The target was an ATP-dependent DNA ligase from Amycolatopsis.

Target sequence: MSERRPAFVLHEHWRPRHHFDLRLEEDGVLRSWAVPRGLPPDPAENRLAVAVPDHALDHLAYEDETKKVADTGWWEEHDRTAKRILFTLHGRAGAVRYALIRTARDWLLHRTQDQPTP

Starting nanobody, numbered sequentially along the chain: QVQLVESGGGLVQAGGSLRLSCAASGSISNDNLMGWYRQAPGKERELVAAIIFGRSTYYADSVKGRFTISRDNAKNTVYLQMNSLKPEDTAVYYCNFVDINSTSTKPSEYNYWGKGTPVTVSS

A model of the two together, with the target as the first chain:
């Protein structure tokens, strides 16, 4: 049984307005959240994450005039409940750990205090 | 079960301030999210501000810099300080509690709402 690192992509998108999309490979699709303000830079402030429909895996490298790959790599899950997904993104600049936390209607994306060492 | 009691709403002139309070009681888990939603007539209920783990915050763009959420963890009470109020802030404000450690998939078992406190900002 070979082990595989599931991919992620962070798209930056300018239509209809400037925003970001975080996409995580899982179960043969890209689980996707719109993150209008992008990934949180520190644990003190969280970012709104709005679940959107899954995308096909060929979207991982997709770009056009209004959409660019802002970051890409692989991700790993550390813990999951119905209300919280703890994970690390291994992107171009290194590894950063986050949590997606369920709100009443959407999610919040949180950068954790504890981070993996390089 | 969690019960939420809001207070502090009312009528205020534009440019004024109000402080909303929400006390949570009952079976309060350590890992929770508390926040404020608002609903203006004819609009969907929107998340205004939230506090996670008692200190990590979120604000909607429309209120950032004017509203401050805080929490007294000893009292399980969350506050929303609303400054520089505008007529477009007029809405019913609802306290919300989410038990992020719940294993239930039924919203009524992890997602709790207060009854709402009306805020009217007159020009």
């Amino acid at each position: 049984m070979s082990e595989r690192r599931p991919a992620f992509v962070l798209h930056e998108h300018w239509r209809p307005r400037h925003h970001f999309d975080l996409r995580l490979e899982e179960d043969g699709v890209l689980r996707s959240w719109a993150v209008p303000r992008g990934l949180p830079p520190d644990p003190a402030e969280n970012r709104l994450a709005v679940a959107v429909p899954d995308h096909a895996l060929d979207h991982l490298a997709y770009e056009d005039e209004t959409k660019k790959v802002a970051d890409t790599g692989w991700w790993e899950e550390h813990d999951r409940t119905a209300k919280r997904i703890l994970f690390t993104l291994h992107g171009r600049a290194g590894a950063v750990r986050y949590a997606l936390i369920r709100t009443a209607r959407d999610w919040l994306l949180h950068r954790t205090q504890d981070q993996p060492t390089p | 079960q969690v019960q939420l009691v809001e207070s502090g709403g009312g009528l205020v002139q534009a440019g004024g301030s109000l402080r909303l309070s929400c006390a949570a009681s009952g079976s309060i888990s350590n890992d929770n999210l508390m926040g404020w939603y608002r609903q203006a007539p004819g609009k969907e209920r929107e998340l205004v501000a939230a506090i996670i783990f008692g200190r990590s915050t979120y604000y909607a763009d429309s209120v950032k810099g004017r509203f401050t959420i805080s929490r007294d963890n000893a009292k399980n009470t969350v506050y929303l300080q609303m400054n520089s109020l505008k007529p477009e802030d007029t809405a019913v404000y609802y306290c919300n509690f989410v038990d992020i450690n719940s294993t239930s998939t039924k919203p009524s078992e992890y997602n709790y709402w207060g009854k709402g406190t009306p805020v009217t900002v007159s020009s």

All structures were modeled rather than measured, so every effect on binding is a prediction.

The first mutant changed the binder's tyrosine 58 to phenylalanine, and predicted affinity held steady. Either CDR2 ring lay against the target's Asn46, Leu48 and Leu108, suggesting that the hydroxyl added little. Elsewhere, the binder's Asn101 lost its hydrogen bond to the target's Arg84. The starting sequence remained the working design.

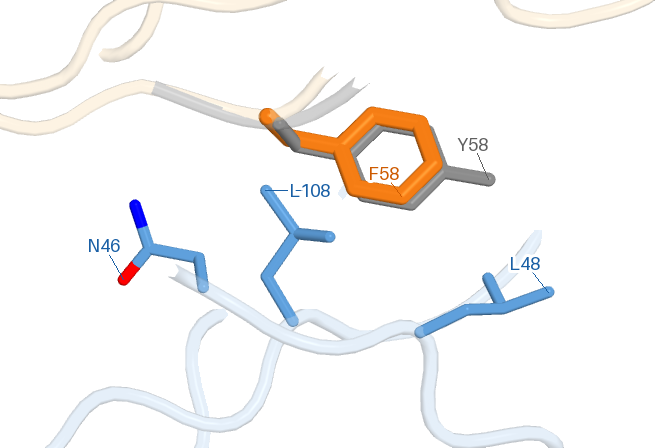
Tyrosine 58 to phenylalanine beside the target's Asn46, Leu48 and Leu108, with the old side chain gray, the new orange and target residues blue. Only one of the repeated predictions is pictured each time, with dashes for its possible hydrogen bonds; the discussion ignores those that don't recur across predictions.

After the CDR3 swaps asparagine 101 to tyrosine and tyrosine 110 to aspartate, predicted binding was stronger. Tyr101 rested against the target's Arg84, replacing a hydrogen bond, while Asp110 kept contact with the target's Lys83 and added a salt bridge. Both suit a basic patch, since rings can lie along arginine and carboxylates pair with lysine, but their effects were not separated. The binder's Leu33 also reached the target's Thr103, though binder residues 57 and 104 each lost a backbone hydrogen bond. This became the working design.

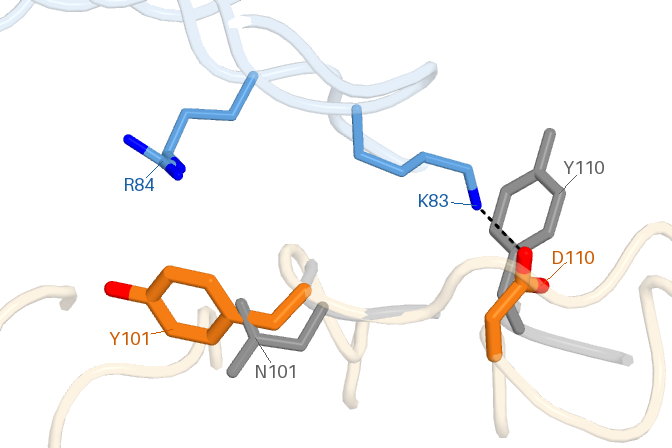
Asparagine 101 to tyrosine and tyrosine 110 to aspartate, with the target's Lys83 and Arg84.

With aspartate 31 to glutamate and threonine 57 to valine, the binder was predicted to grip better. Neither acid at CDR1 position 31 held a lasting contact, and Val57 kept threonine's backbone hydrogen bonds to the target's Ala44 and Asn46. Valine favors an extended backbone and may have steadied that pairing, but the contacts did not explain the gain. Both swaps were kept.

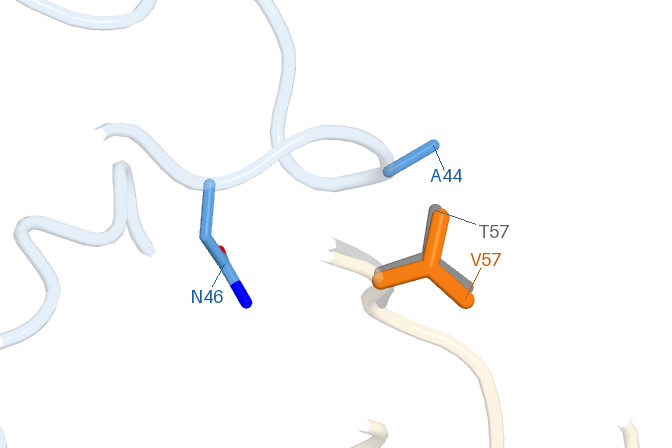
Threonine 57 to valine, with the target's Ala44 and Asn46.

Asparagine 96 to aspartate with serine 104 to alanine gave a likely poorer binder than the working design. The original CDR3 residues had only grazed the target's Ala104 and Ala82, respectively. Asp96 formed a salt bridge with the target's Lys83 and the new alanine made no lasting contact, but the binder docked differently, so the bridge was not simply added to the old interface. Neither swap was kept.

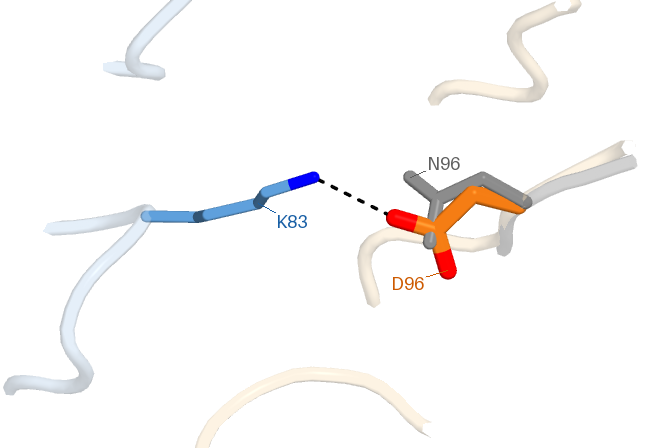
Asparagine 96 to aspartate near the target's Lys83, with the old binder laid onto the new pose.

Tyrosine 58 to isoleucine with tyrosine 101 to proline was likely detrimental to binding. In an altered pose, Ile58 touched the target's Leu108 but no longer Leu48. Pro101 left the target's Arg84 for Leu86 and a backbone hydrogen bond to Arg97. Losing either broad ring could have been responsible, and both tyrosines stayed.

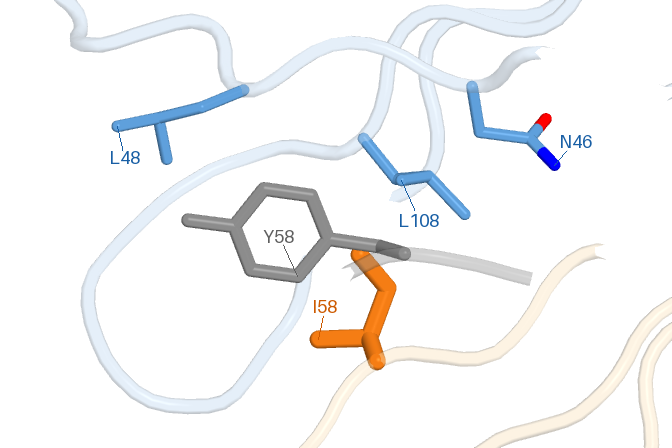
Tyrosine 58 to isoleucine, with the target's Asn46, Leu48 and Leu108.

Judged against the working design, serine 56 to arginine with tyrosine 59 to glutamine greatly diminished predicted binding. No reliable pose emerged, and the mutant was dropped. In CDR2, Ser56 had hydrogen-bonded to the backbone of the target's Pro43, whereas Tyr59 had no lasting contact. Arginine may have been too long for the serine's niche, though the other swap could also have mattered.

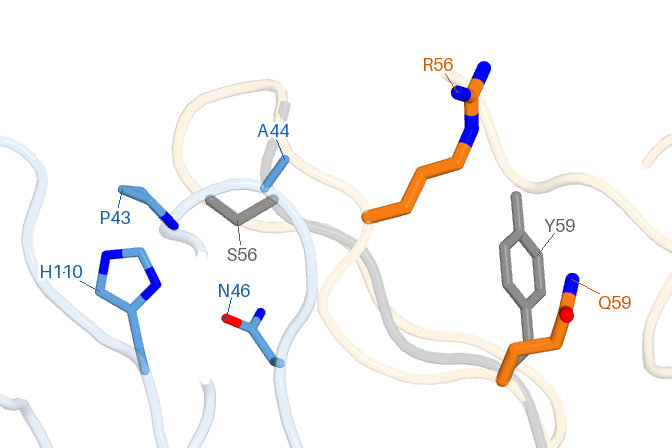
Serine 56 to arginine and tyrosine 59 to glutamine, overlaid on the earlier pose near the target's Pro43, Ala44, Asn46 and His110.

The binder was next modified by valine 57 to threonine and tyrosine 101 to phenylalanine, and its predicted affinity fell. Thr57 still paired with the backbone of the target's Ala44 and Asn46, and Phe101 still met its Arg84. However, the binder's Ile100 lost a backbone hydrogen bond to the target's Thr81, perhaps through a small shift of CDR3. Which swap was responsible remained unclear, and neither was kept.

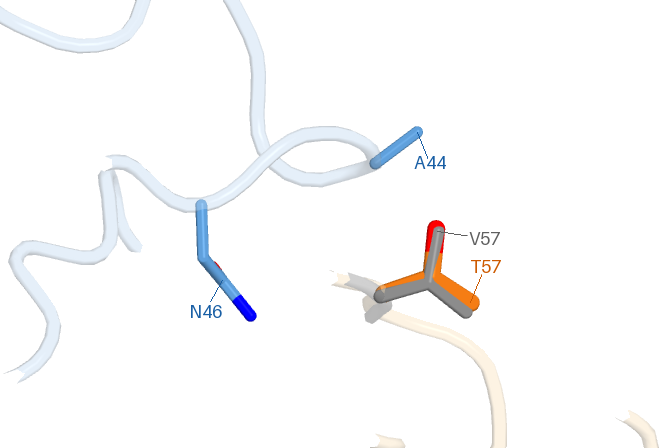
Valine 57 to threonine, with the target's Ala44 and Asn46.

After leucine 33 to aspartate and serine 102 to tyrosine, predicted binding was much weaker. Leu33 had sat against the target's Thr103, while Ser102 had brushed its Thr81 and Ala82. Burying a charge or crowding CDR3 with a ring could each have been costly, but no dependable pose was available to tell. The working design stood.

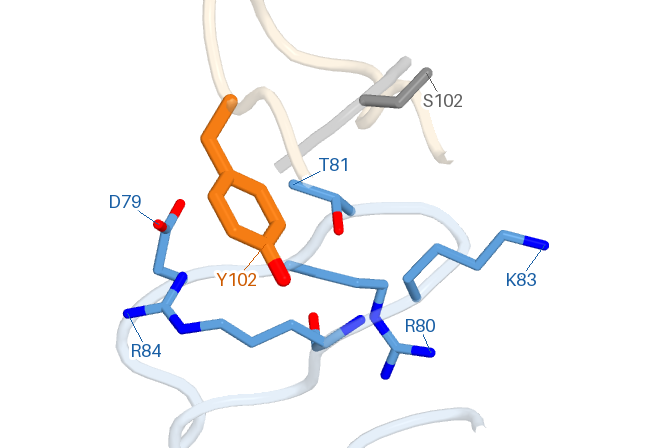
Serine 102 to tyrosine, overlaid on the earlier pose near the target's Asp79, Arg80, Thr81, Lys83 and Arg84.

With leucine 33 to serine alone, the binder was predicted to grip far worse, and it could not be placed with confidence. This swap isolated the importance of Leu33, which was retained. A hydrophobic side chain probably needed to fill the space against the target's Thr103, something neither serine nor aspartate could do well.

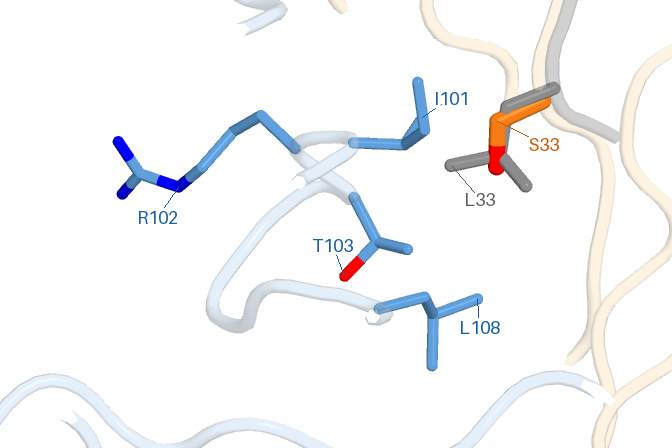
Leucine 33 to serine, with the target's Ile101, Arg102, Thr103 and Leu108.

Serine 56 to aspartate with aspartate 99 to glycine made a likely much poorer binder, which had no settled pose and was discarded. Aspartate cannot normally donate a hydrogen bond as Ser56 had to the backbone of the target's Pro43. Asp99 had only skimmed the target's Lys83, but glycine there may have loosened CDR3.

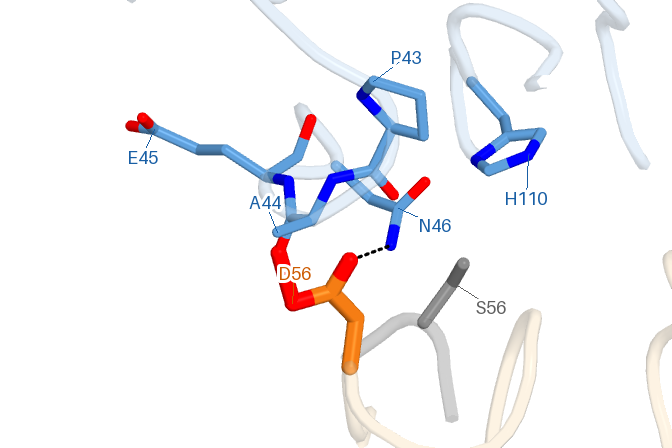
Serine 56 to aspartate, with the target's Pro43, Ala44, Glu45, Asn46 and His110.

Isoleucine 52 to valine was likely beneficial for binding. The shorter CDR2 side chain gave up contact with the target's Ile101 and only brushed its Asn46, while the binder's Tyr37 lost contact with the target's Arg105. Those losses did not explain the gain, although removing a methyl group may have let neighboring residues settle better. This became the working design.

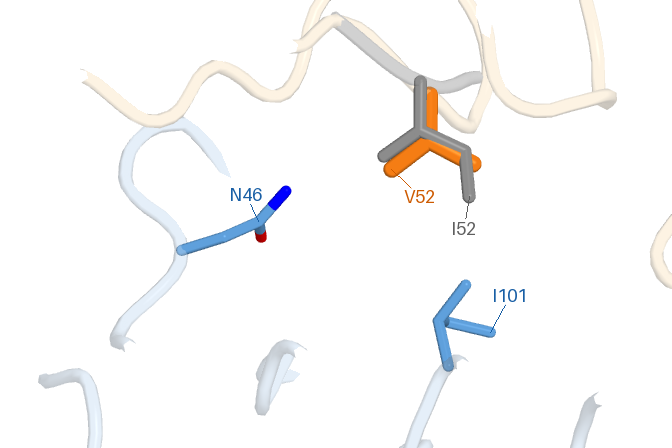
Isoleucine 52 to valine, with the target's Asn46 and Ile101.

Judged against that design, asparagine 30 to serine with aspartate 99 to asparagine improved predicted binding. Position 30 in CDR1 had no lasting contact before or after, and Asn99 grazed the target's Lys83 as aspartate had. The contacts offered no explanation, but both swaps were carried forward.

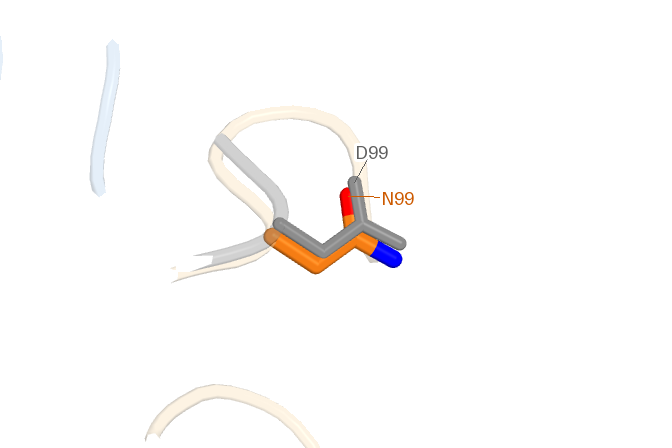
Aspartate 99 to asparagine, with no target residue near enough to be drawn.

Serine 56 to glycine and tyrosine 59 to proline came next, and predicted affinity fell sharply. No trustworthy pose remained, and both were rejected. By then Ser56 hydrogen-bonded to the target's Pro43, Asn46 and His110, while Tyr59 lightly touched its Arg37. Glycine removed the serine's hydroxyl, and proline may have distorted the binder's strand.

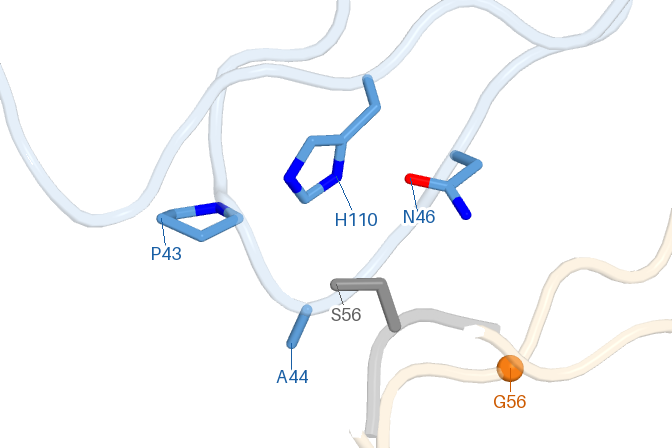
Serine 56 to glycine, overlaid on the earlier pose near the target's Pro43, Ala44, Asn46 and His110.

After phenylalanine 53 to tyrosine and aspartate 110 to arginine, predicted binding was far weaker. The binder docked differently, and neither new residue held a contact. Phe53 in CDR2 had nestled against the target's Ala99, Ile101 and His110, a largely nonpolar patch that may not have accommodated a hydroxyl. Arginine could also have been repelled by the target's Lys83. Neither swap was kept.

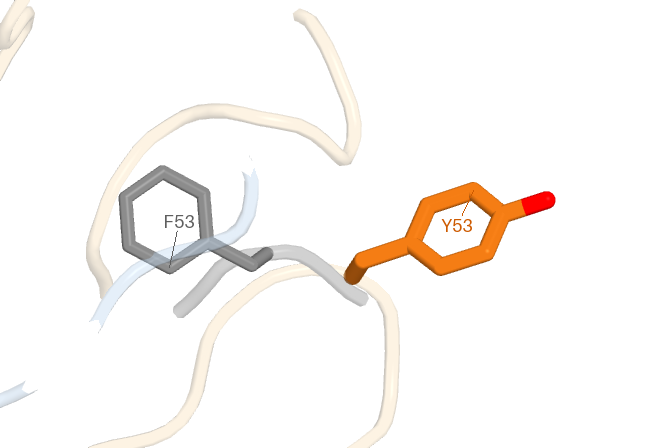
Phenylalanine 53 to tyrosine, with the old binder laid onto the new pose and no target residue near enough to be drawn.

With tyrosine 101 to asparagine and aspartate 110 to tyrosine, the binder was predicted to grip far worse, and its pose became uncertain. Restoring these starting residues removed the ring beside the target's Arg84 and the acid beside its Lys83. This supported the value of the pair without separating them, and the working design kept both.

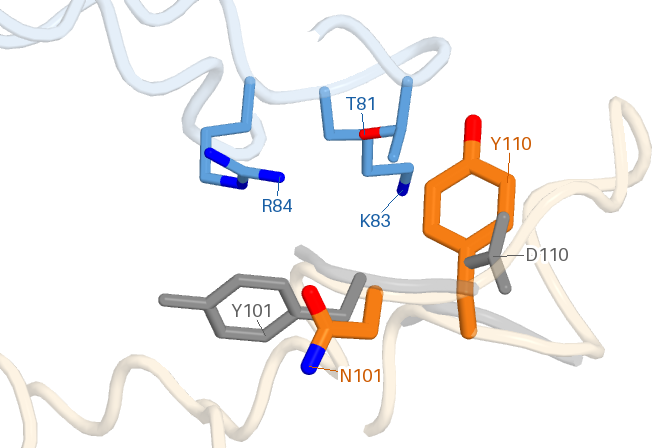
Tyrosine 101 to asparagine and aspartate 110 to tyrosine, overlaid on the earlier pose near the target's Thr81, Lys83 and Arg84.

Valine 98 to alanine with serine 102 to glycine gave a likely much poorer binder, which lacked a reliable pose and was set aside. Val98 had leaned on the target's Lys83, and Ser102 had skimmed its Thr81. Trimming both may have cost CDR3 packing and rigidity.

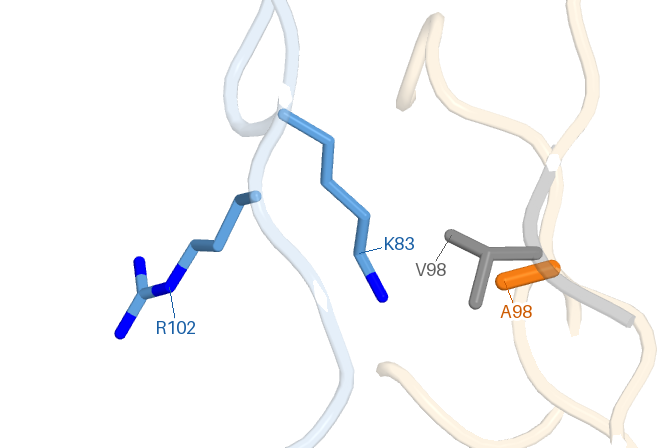
Valine 98 to alanine, overlaid on the earlier pose near the target's Lys83 and Arg102.

The best design overall carried Ser30, Glu31, Val52, Val57, Asn99, Tyr101 and Asp110. It was predicted to bind far better than the start, with a confidently modeled interface.

Final sequence: QVQLVESGGGLVQAGGSLRLSCAASGSISSENLMGWYRQAPGKERELVAAIVFGRSVYYADSVKGRFTISRDNAKNTVYLQMNSLKPEDTAVYYCNFVNIYSTSTKPSEDNYWGKGTPVTVSS

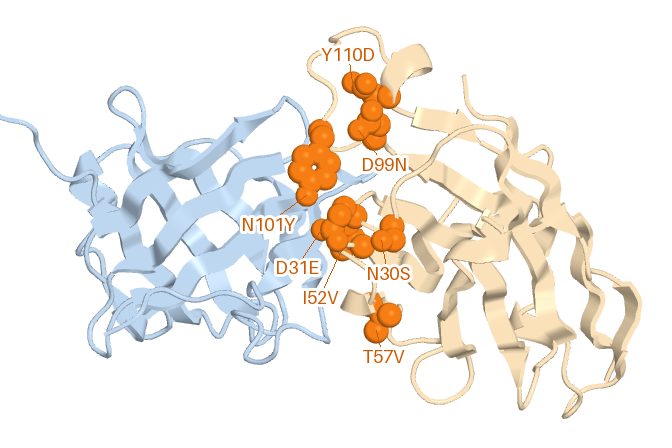
The final complex, with the target pale blue, the binder pale orange and side chains that differ from the start as orange spheres.

For this target, the predictions favored a CDR2 with a small hydrogen-bond donor, Ser56, beside the target's Pro43, Asn46 and His110, and with Val57 pairing backbones with its Ala44 and Asn46. They favored aromatic rings at binder position 53, against the target's Ala99, Ile101 and His110, and at 58, against its Leu48 and Leu108. The clearest single-swap evidence supported hydrophobic Leu33 against the target's Thr103, and valine over isoleucine at binder position 52.

In CDR3, they favored nonpolar Val98 and Ile100, aromatic Tyr101 and acidic Asp110 around the target's Lys83 and Arg84. In the framework, where these positions went untested, Tyr37 and Trp113 flanked the target's Ala104, while Asp61 and Lys64 formed salt bridges with its Arg37 and Glu45.

The predictions argued against a small polar residue at binder position 33. Less certainly, because the swaps came in pairs, they disfavored replacing Ser56, removing the rings at 58 and 101, adding a hydroxyl at 53, shrinking Val98 or putting a positive charge at 110.